The binder, a nanobody, covered a patch of a DUF6475 domain-containing protein from Desulfovibrionaceae where several short stretches of helix met the neighboring loops. That surface mixed charged side chains with aromatic and aliphatic ones.

Target sequence: MDWNNIAERDVFLKRFLGLCELFGVAADEFKTELYFRALSGFSAQEVVRGIDRAVTQCRFFPKPVELLELIQGCPEDIAEVEAGKVVEAVKRVGSWKSVVFDDAVTAAVVEQGFGGWVKLCSDMTARDEKWFRKDFCRLYVSFARQNVRVTGALAGQAAIANNAHCNKYLEPVALVGNAQKAQAIFAAGSKGQGTPIAMLAGNVSKKLAVEALDG

Starting nanobody: QVQLVESGGGLVQAGGSLRLSCAASGRTFSSFDMAWFRQAPGKEREFVAAVDRDGRTHYADSVKGRFTISRDNAKNTVFLQMNSLKPEDTAVYYCAAQGIDPDNPDGYLQVYWGQGTQVTVSS

Here is the predicted structure of the unmutated complex.
């Protein structure tokens, strides 16, 4: 959200002042501006949804950090959901295709915390899932708090082979989670090079999205 | 368990064609992604082509346009049609299957390898 965008500002003010009235809290211009700045990294629609959730989920007027958690979720809770997405992607996608998660922190944990997509798939076993989830969640929370992000695709074996033999990158990528968010993360890292040719079969993306909403 | 047996390798002149076959036994073939890898003497095994369980294909750039991977789930067979062969295509070609055991759908990714078939392209 941009304070100088009148449409976005007016949408925020209407919802925020309504929230203040609901909780019996006085709204002054300074407090309102600080809340707007704290939430400015999100779209007006995301912020409105977070404020609407506060109506039903908060017992007291939410602090800025509590609104951020209602928009984004608590990092510890998100980490559990994201760990589940990674495990399901290992099972359903495998190491030969490249993947794009709908969360850049998840991508960073896989790439920097577990040595990349191929190595993660190779190392994951039924015995190790419990330890993987524990380690993933610890790293996820740490990376989220330090703003560690990775964009683009996490390379599978096909992409690695292509990079070894030519300058062009053309391969299917599997989008995991919300397709629009995953596509945006892919585009942000690709610099317009390569084209996503294929999506994960819809069942994995729909299943993971439904499970995230239910959790 | 999945057992993979490659066939169709041999000696061929540059510019020629070969068709490799990989017969799978044991498990439901349709549950696996299938691939061909190759290994030339003194080199690491490298990815060639794959066809996933949904029929989507992808290729190493070095073979794109010359090689075609396909699968026949009714016959539990994957094929690699190799056209316009070059001496640098000389290698042992391995069939691979990757996926979850269909009898244990909550299990983890398994990879199965064939014994390999030699392809030699003479100049």

Residues are numbered sequentially along each chain, without an antibody numbering scheme. Every structure and every effect on binding described here came from computation, not experiment. Each candidate was made from the best design so far, called the template, and compared with it.

The first candidate combined H58F in CDR2 with Y108Q in CDR3, and the modeled complex suggested tighter binding than the starting design's. H58 had rested against target K97 and P172; in a shifted pose, F58 kept those partners and also reached W96, A158 and E171. Y108 had lain across target V87, K91 and M124 to A126 and hydrogen-bonded to E129, whereas Q108 made a hydrogen bond to the backbone of R127. The more hydrophobic ring at 58 plausibly suited its surroundings, but the swaps arrived together and neither could take sole credit. Both entered the template.

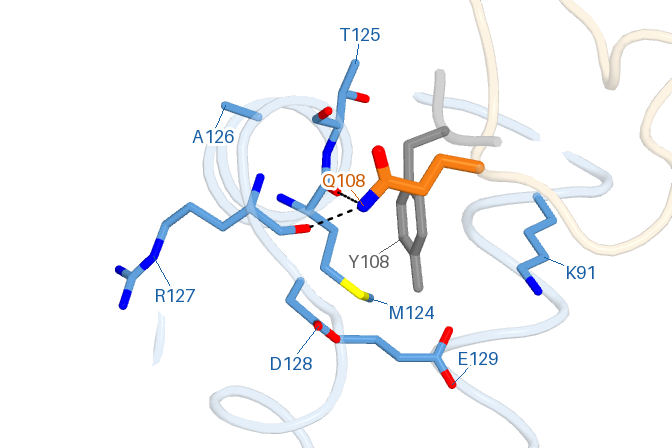
Y108Q beside target K91 and M124 to E129, with the old side chain in gray, the new one in orange and target residues in blue. In every panel, a dashed line is a polar contact in that particular model; the text goes by what most predictions agree on, which may be fewer bonds.

With D33N introduced in CDR1, the predicted affinity rose. D33 had simply packed against target W96. N33 did the same while hydrogen-bonding to the backbone of target R92 and V93. Asparagine is about the size of aspartate, but its amide can donate hydrogen bonds to backbone carbonyls, which probably explained the gain. Nearby, binder Q98 traded a bond to the target's V93 backbone for one to S95. N33 was carried forward.

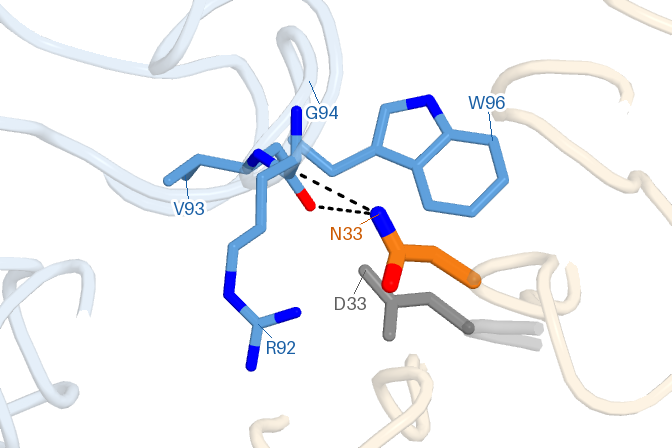
D33N next to target R92, V93, G94 and W96.

D54Y, in CDR2, was predicted to disfavor complex formation strongly. D54 had formed a salt bridge with target R92, which a neutral, bulky tyrosine could not reproduce. No reliable pose emerged for the candidate, so the lost charge pairing was an inferred cause. The template kept D54.

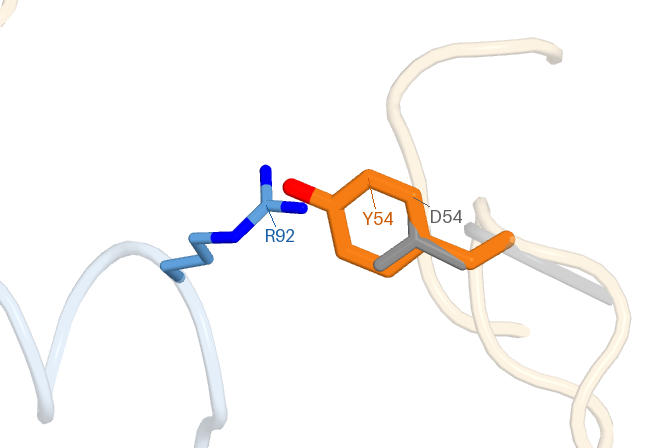
D54Y near target R92, with the variant overlaid on the template's pose.

The L109G candidate was set against the template, and its predicted binding was far inferior. This CDR3 leucine had nestled against target V90, C121 and T125, and without it the model could not place the binder with confidence. Glycine would both remove that hydrophobic contact and make the loop more flexible. L109 stayed.

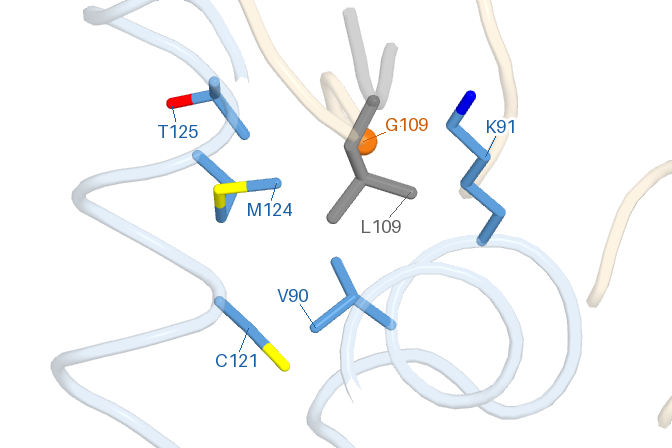
L109G overlaid on the template's pose, facing target V90, K91, C121, M124 and T125.

Modeling suggested that A35V, in CDR1, loosened binding greatly. The small methyl group of A35 had sat against target W96, and the valine version yielded no dependable complex. Extra hydrophobic bulk helps only where there is room, and a branched side chain probably crowded the tryptophan ring. The swap was dropped.

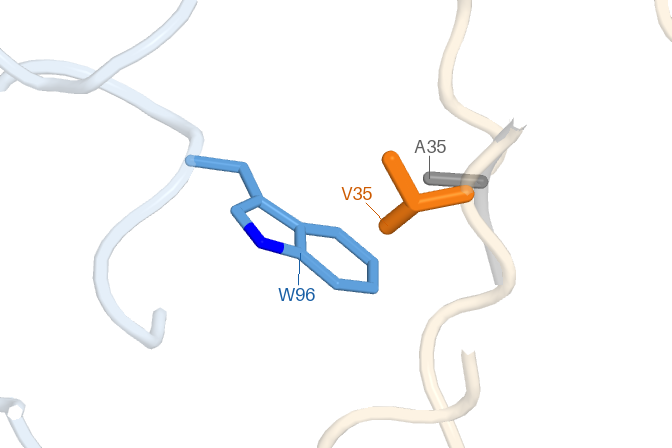
A35V against target W96, shown in the template's pose.

With A97S in CDR3, the computed affinity held about steady. Alanine and serine alike only grazed target W96, so the added hydroxyl apparently had little to gain or disturb. The template retained A97.

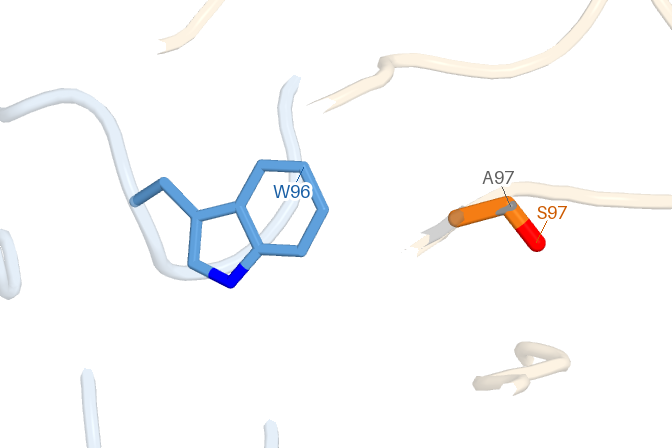
A97S near target W96, with the old binder laid onto the new pose.

G99R, also in CDR3, likely disfavored complex formation by a wide margin. G99 had made only glancing contact with target K91, yet the arginine candidate found no convincing pose. A long, positive side chain near that lysine might have clashed or been repelled, or the loop might have needed a backbone conformation that glycine adopts easily. G99 was kept.

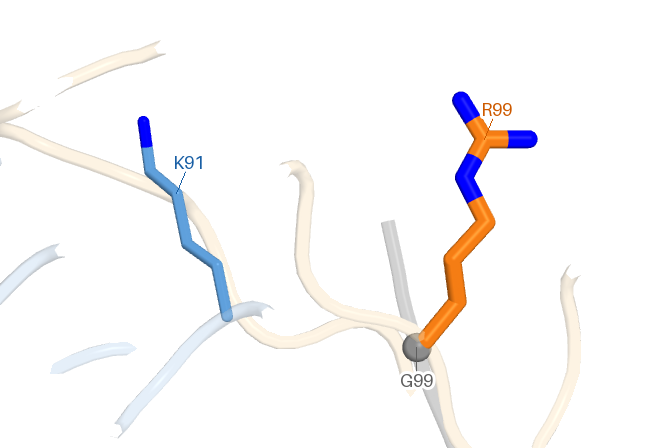
G99R beside target K91, overlaid on the template's pose.

Pairing F58T with G99F gave predicted binding far below the template's. Threonine removed the ring that had lain against target W96, K97 and A158, while phenylalanine added bulk at 99, near K91. The modeled binding mode was uncertain, and either swap could have been responsible. If position 99 contributed, size or backbone shape would explain both replacements there better than charge would. Neither swap was retained.

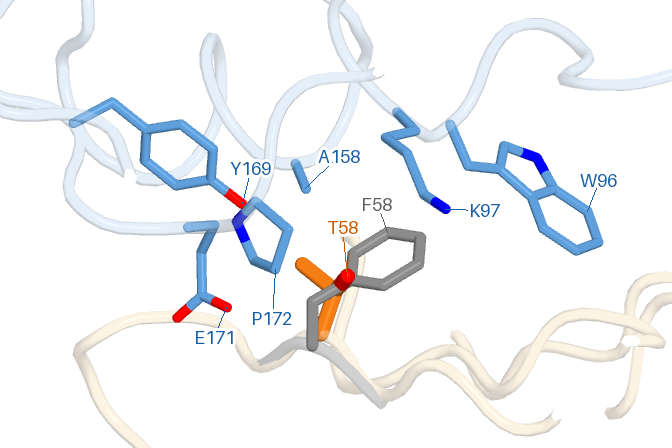
F58T in the template's pose, among target W96, K97, A158, Y169, E171 and P172.

The modeling suggested that F58D together with L109M also weakened binding sharply, leaving no trustworthy pose. Aspartate put a small, charged group where the ring had covered target W96 and A158. Methionine kept position 109 hydrophobic but changed the shape offered to target V90, C121 and T125. The first change was chemically the harsher, though the pairing left methionine's own effect unknown. The template was unchanged.

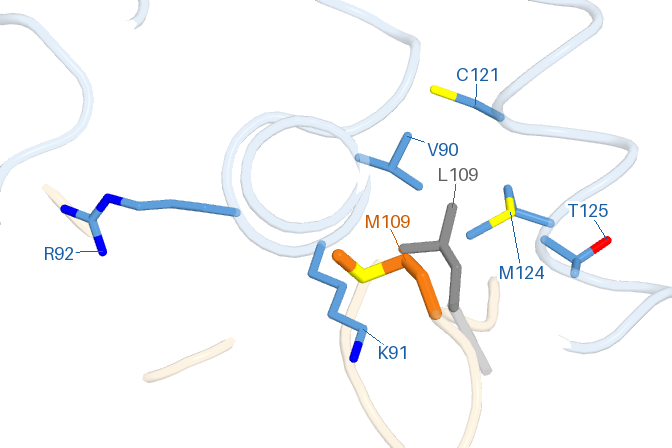
L109M overlaid on the template's pose, near target V90 to R92, C121, M124 and T125.

With F58R introduced alone, the expected affinity fell steeply. The ring's contacts with target W96, K97 and A158 gave way to no well-defined complex, and this time the loss could be assigned to position 58. Arginine might have been repelled by K97, but the simplest reading of all the variants was that this site preferred a flat aromatic ring: histidine had served, and phenylalanine appeared to serve better. F58 remained.

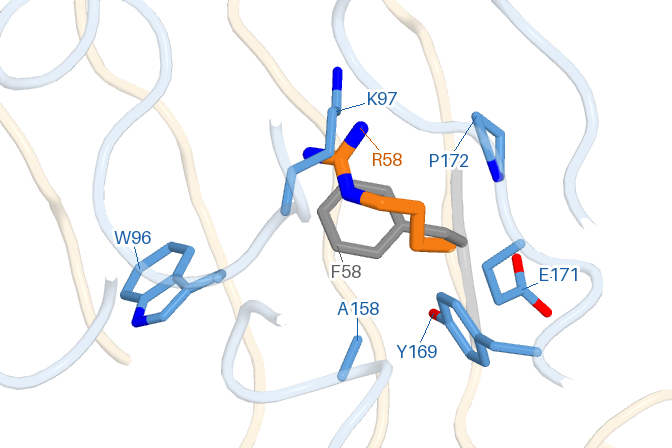
F58R shown in the template's pose with target W96, K97, A158, Y169, E171 and P172.

I100V, in CDR3, likely favored complex formation. Both isoleucine and valine packed against target K91, whose long hydrocarbon stem can accommodate a nonpolar neighbor. The unchanged contact did not explain why the smaller residue did better. V100 joined the template.

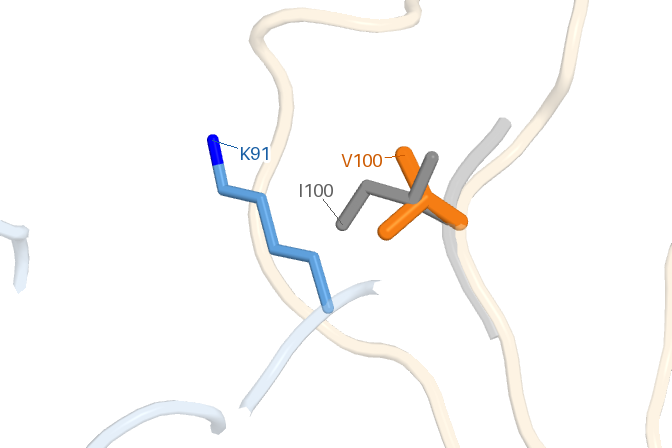
I100V beside target K91.

A candidate carrying D106G and V111T, both in CDR3, was about indistinguishable from the template in predicted binding. D106 had shared a backbone-mediated hydrogen bond with target K91, which G106 only brushed. Position 111 went from skimming target T125 to skimming W96. Meanwhile, binder L109 exchanged T125 for G94, and framework F47 lost contact with target A161. These changes were apparently minor or offset one another, and neither swap was adopted.

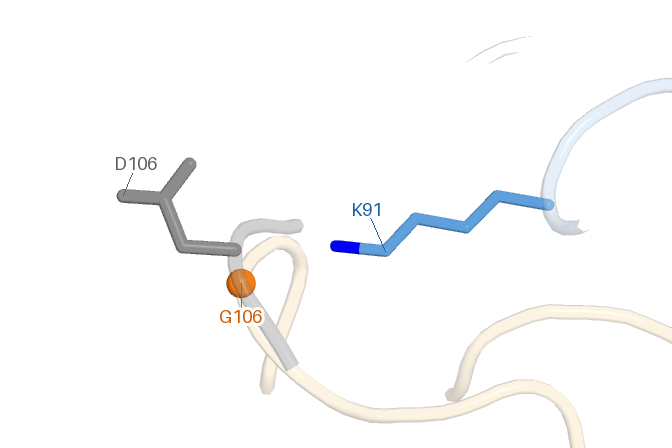
D106G near target K91.

The modeled complex suggested that Q108Y with V111T left binding essentially unchanged. Q108 had hydrogen-bonded to the backbone of target M124 and R127. The restored tyrosine instead spread over V87, K91 and M124 to A126 and bonded to E129, while binder G107 lost its hydrogen bond with K91. T111 again lay at the fringe of target W96. Position 108 thus seemed to accept either way of engaging the target, which hinted, without proving it, that H58F had driven the first candidate's gain. The template stood.

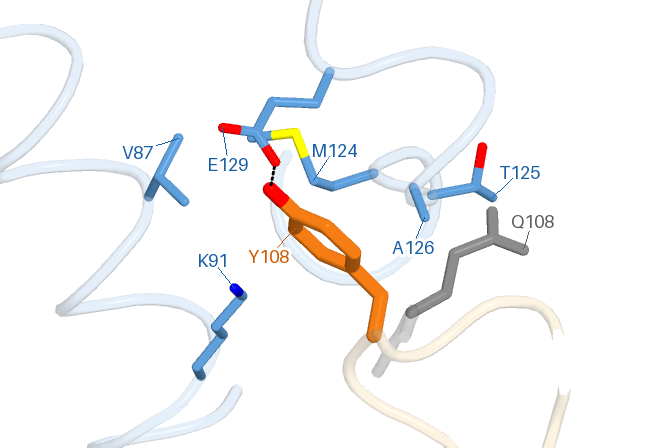
Q108Y with target V87, K91, M124 to A126 and E129, the old binder laid onto the new pose.

With A96F in CDR3, the predicted affinity dropped heavily. Binder A96 had packed against target W96, and the phenylalanine candidate could not be positioned with any certainty. Aromatic rings can stack well, but here the new ring probably competed for the space the tryptophan occupied, echoing A35V. A96 was preserved.

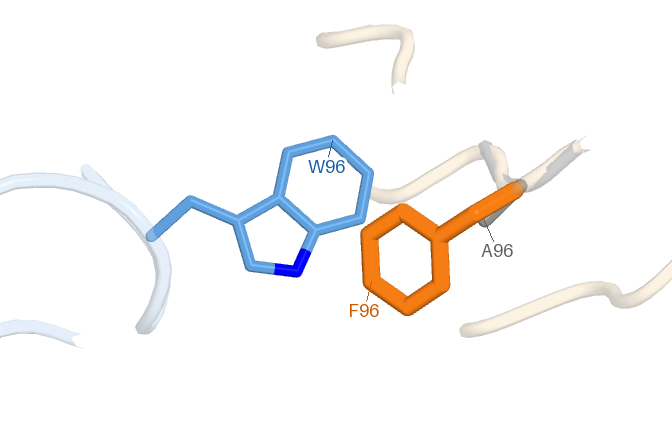
Binder A96F against target W96, overlaid on the template's pose.

R56D in CDR2, combined with V111T, was predicted to favor complex formation. R56 had scarcely reached target P172, whereas D56 formed a salt bridge with K97. T111 once more just grazed W96. Elsewhere, binder R53 packed against target R92 and the bridge between D54 and R92 reappeared, although F47 and L109 shed contacts and D61 came close to the like-charged target E171. Since V111T had featured in two neutral candidates, the charge reversal was the likelier source of the gain, but it was never tested alone. Both swaps were kept.

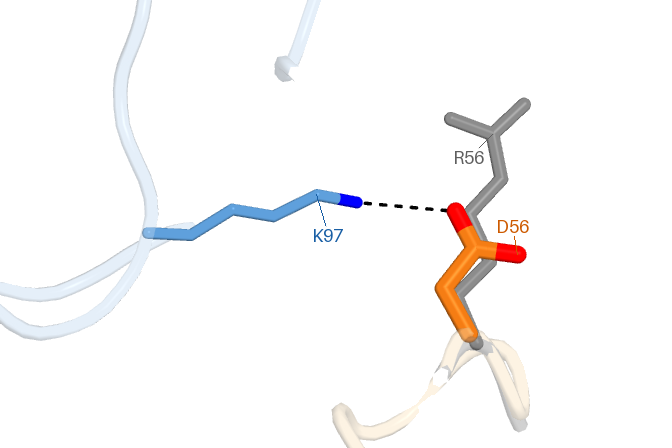
R56D next to target K97, with the old binder laid onto the new pose.

That candidate was the best design overall, carrying D33N, R56D, H58F, I100V, Y108Q and V111T. Its interface was modeled with confidence, and its predicted binding far exceeded that of the starting nanobody.

Final nanobody: QVQLVESGGGLVQAGGSLRLSCAASGRTFSSFNMAWFRQAPGKEREFVAAVDRDGDTFYADSVKGRFTISRDNAKNTVFLQMNSLKPEDTAVYYCAAQGVDPDNPDGQLQTYWGQGTQVTVSS

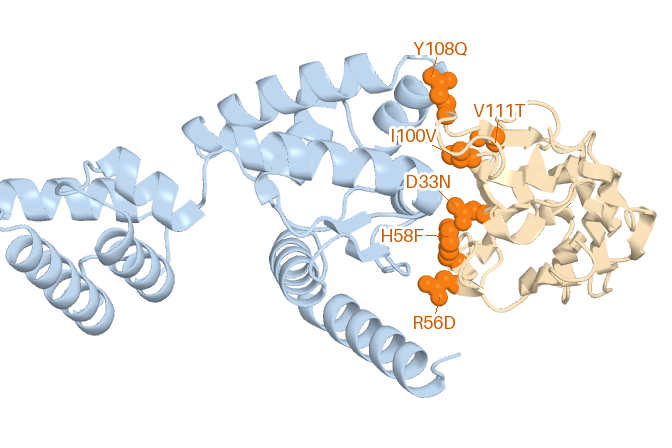
The whole final complex, with the target in pale blue, the binder in pale orange and side chains that differ from the start as orange spheres.

Taken together, the predictions favored a binder built around target W96, with small alanines at 35 and 96 to leave it room and an aromatic ring at 58 spanning W96, K97 and A158. They favored a neutral amide at 33 for the target's R92 and V93 backbone, and acidic CDR2 side chains facing its positive charges: D54 toward R92, and D52 and probably D56 toward K97. In CDR3 they favored glycine at 99, valine over isoleucine at 100, and leucine at 109 against target V90. Framework F37 and F47, along with Y59, D61, K64 and Q98, also contributed modeled contacts but were never varied. Positions 97, 106, 108 and 111 appeared tolerant of the swaps tried. The changes the predictions argued against were enlarging the alanines at 35 and 96, adding bulk at 99, losing the ring at 58 or the acid at 54, and stripping away the side chain at 109.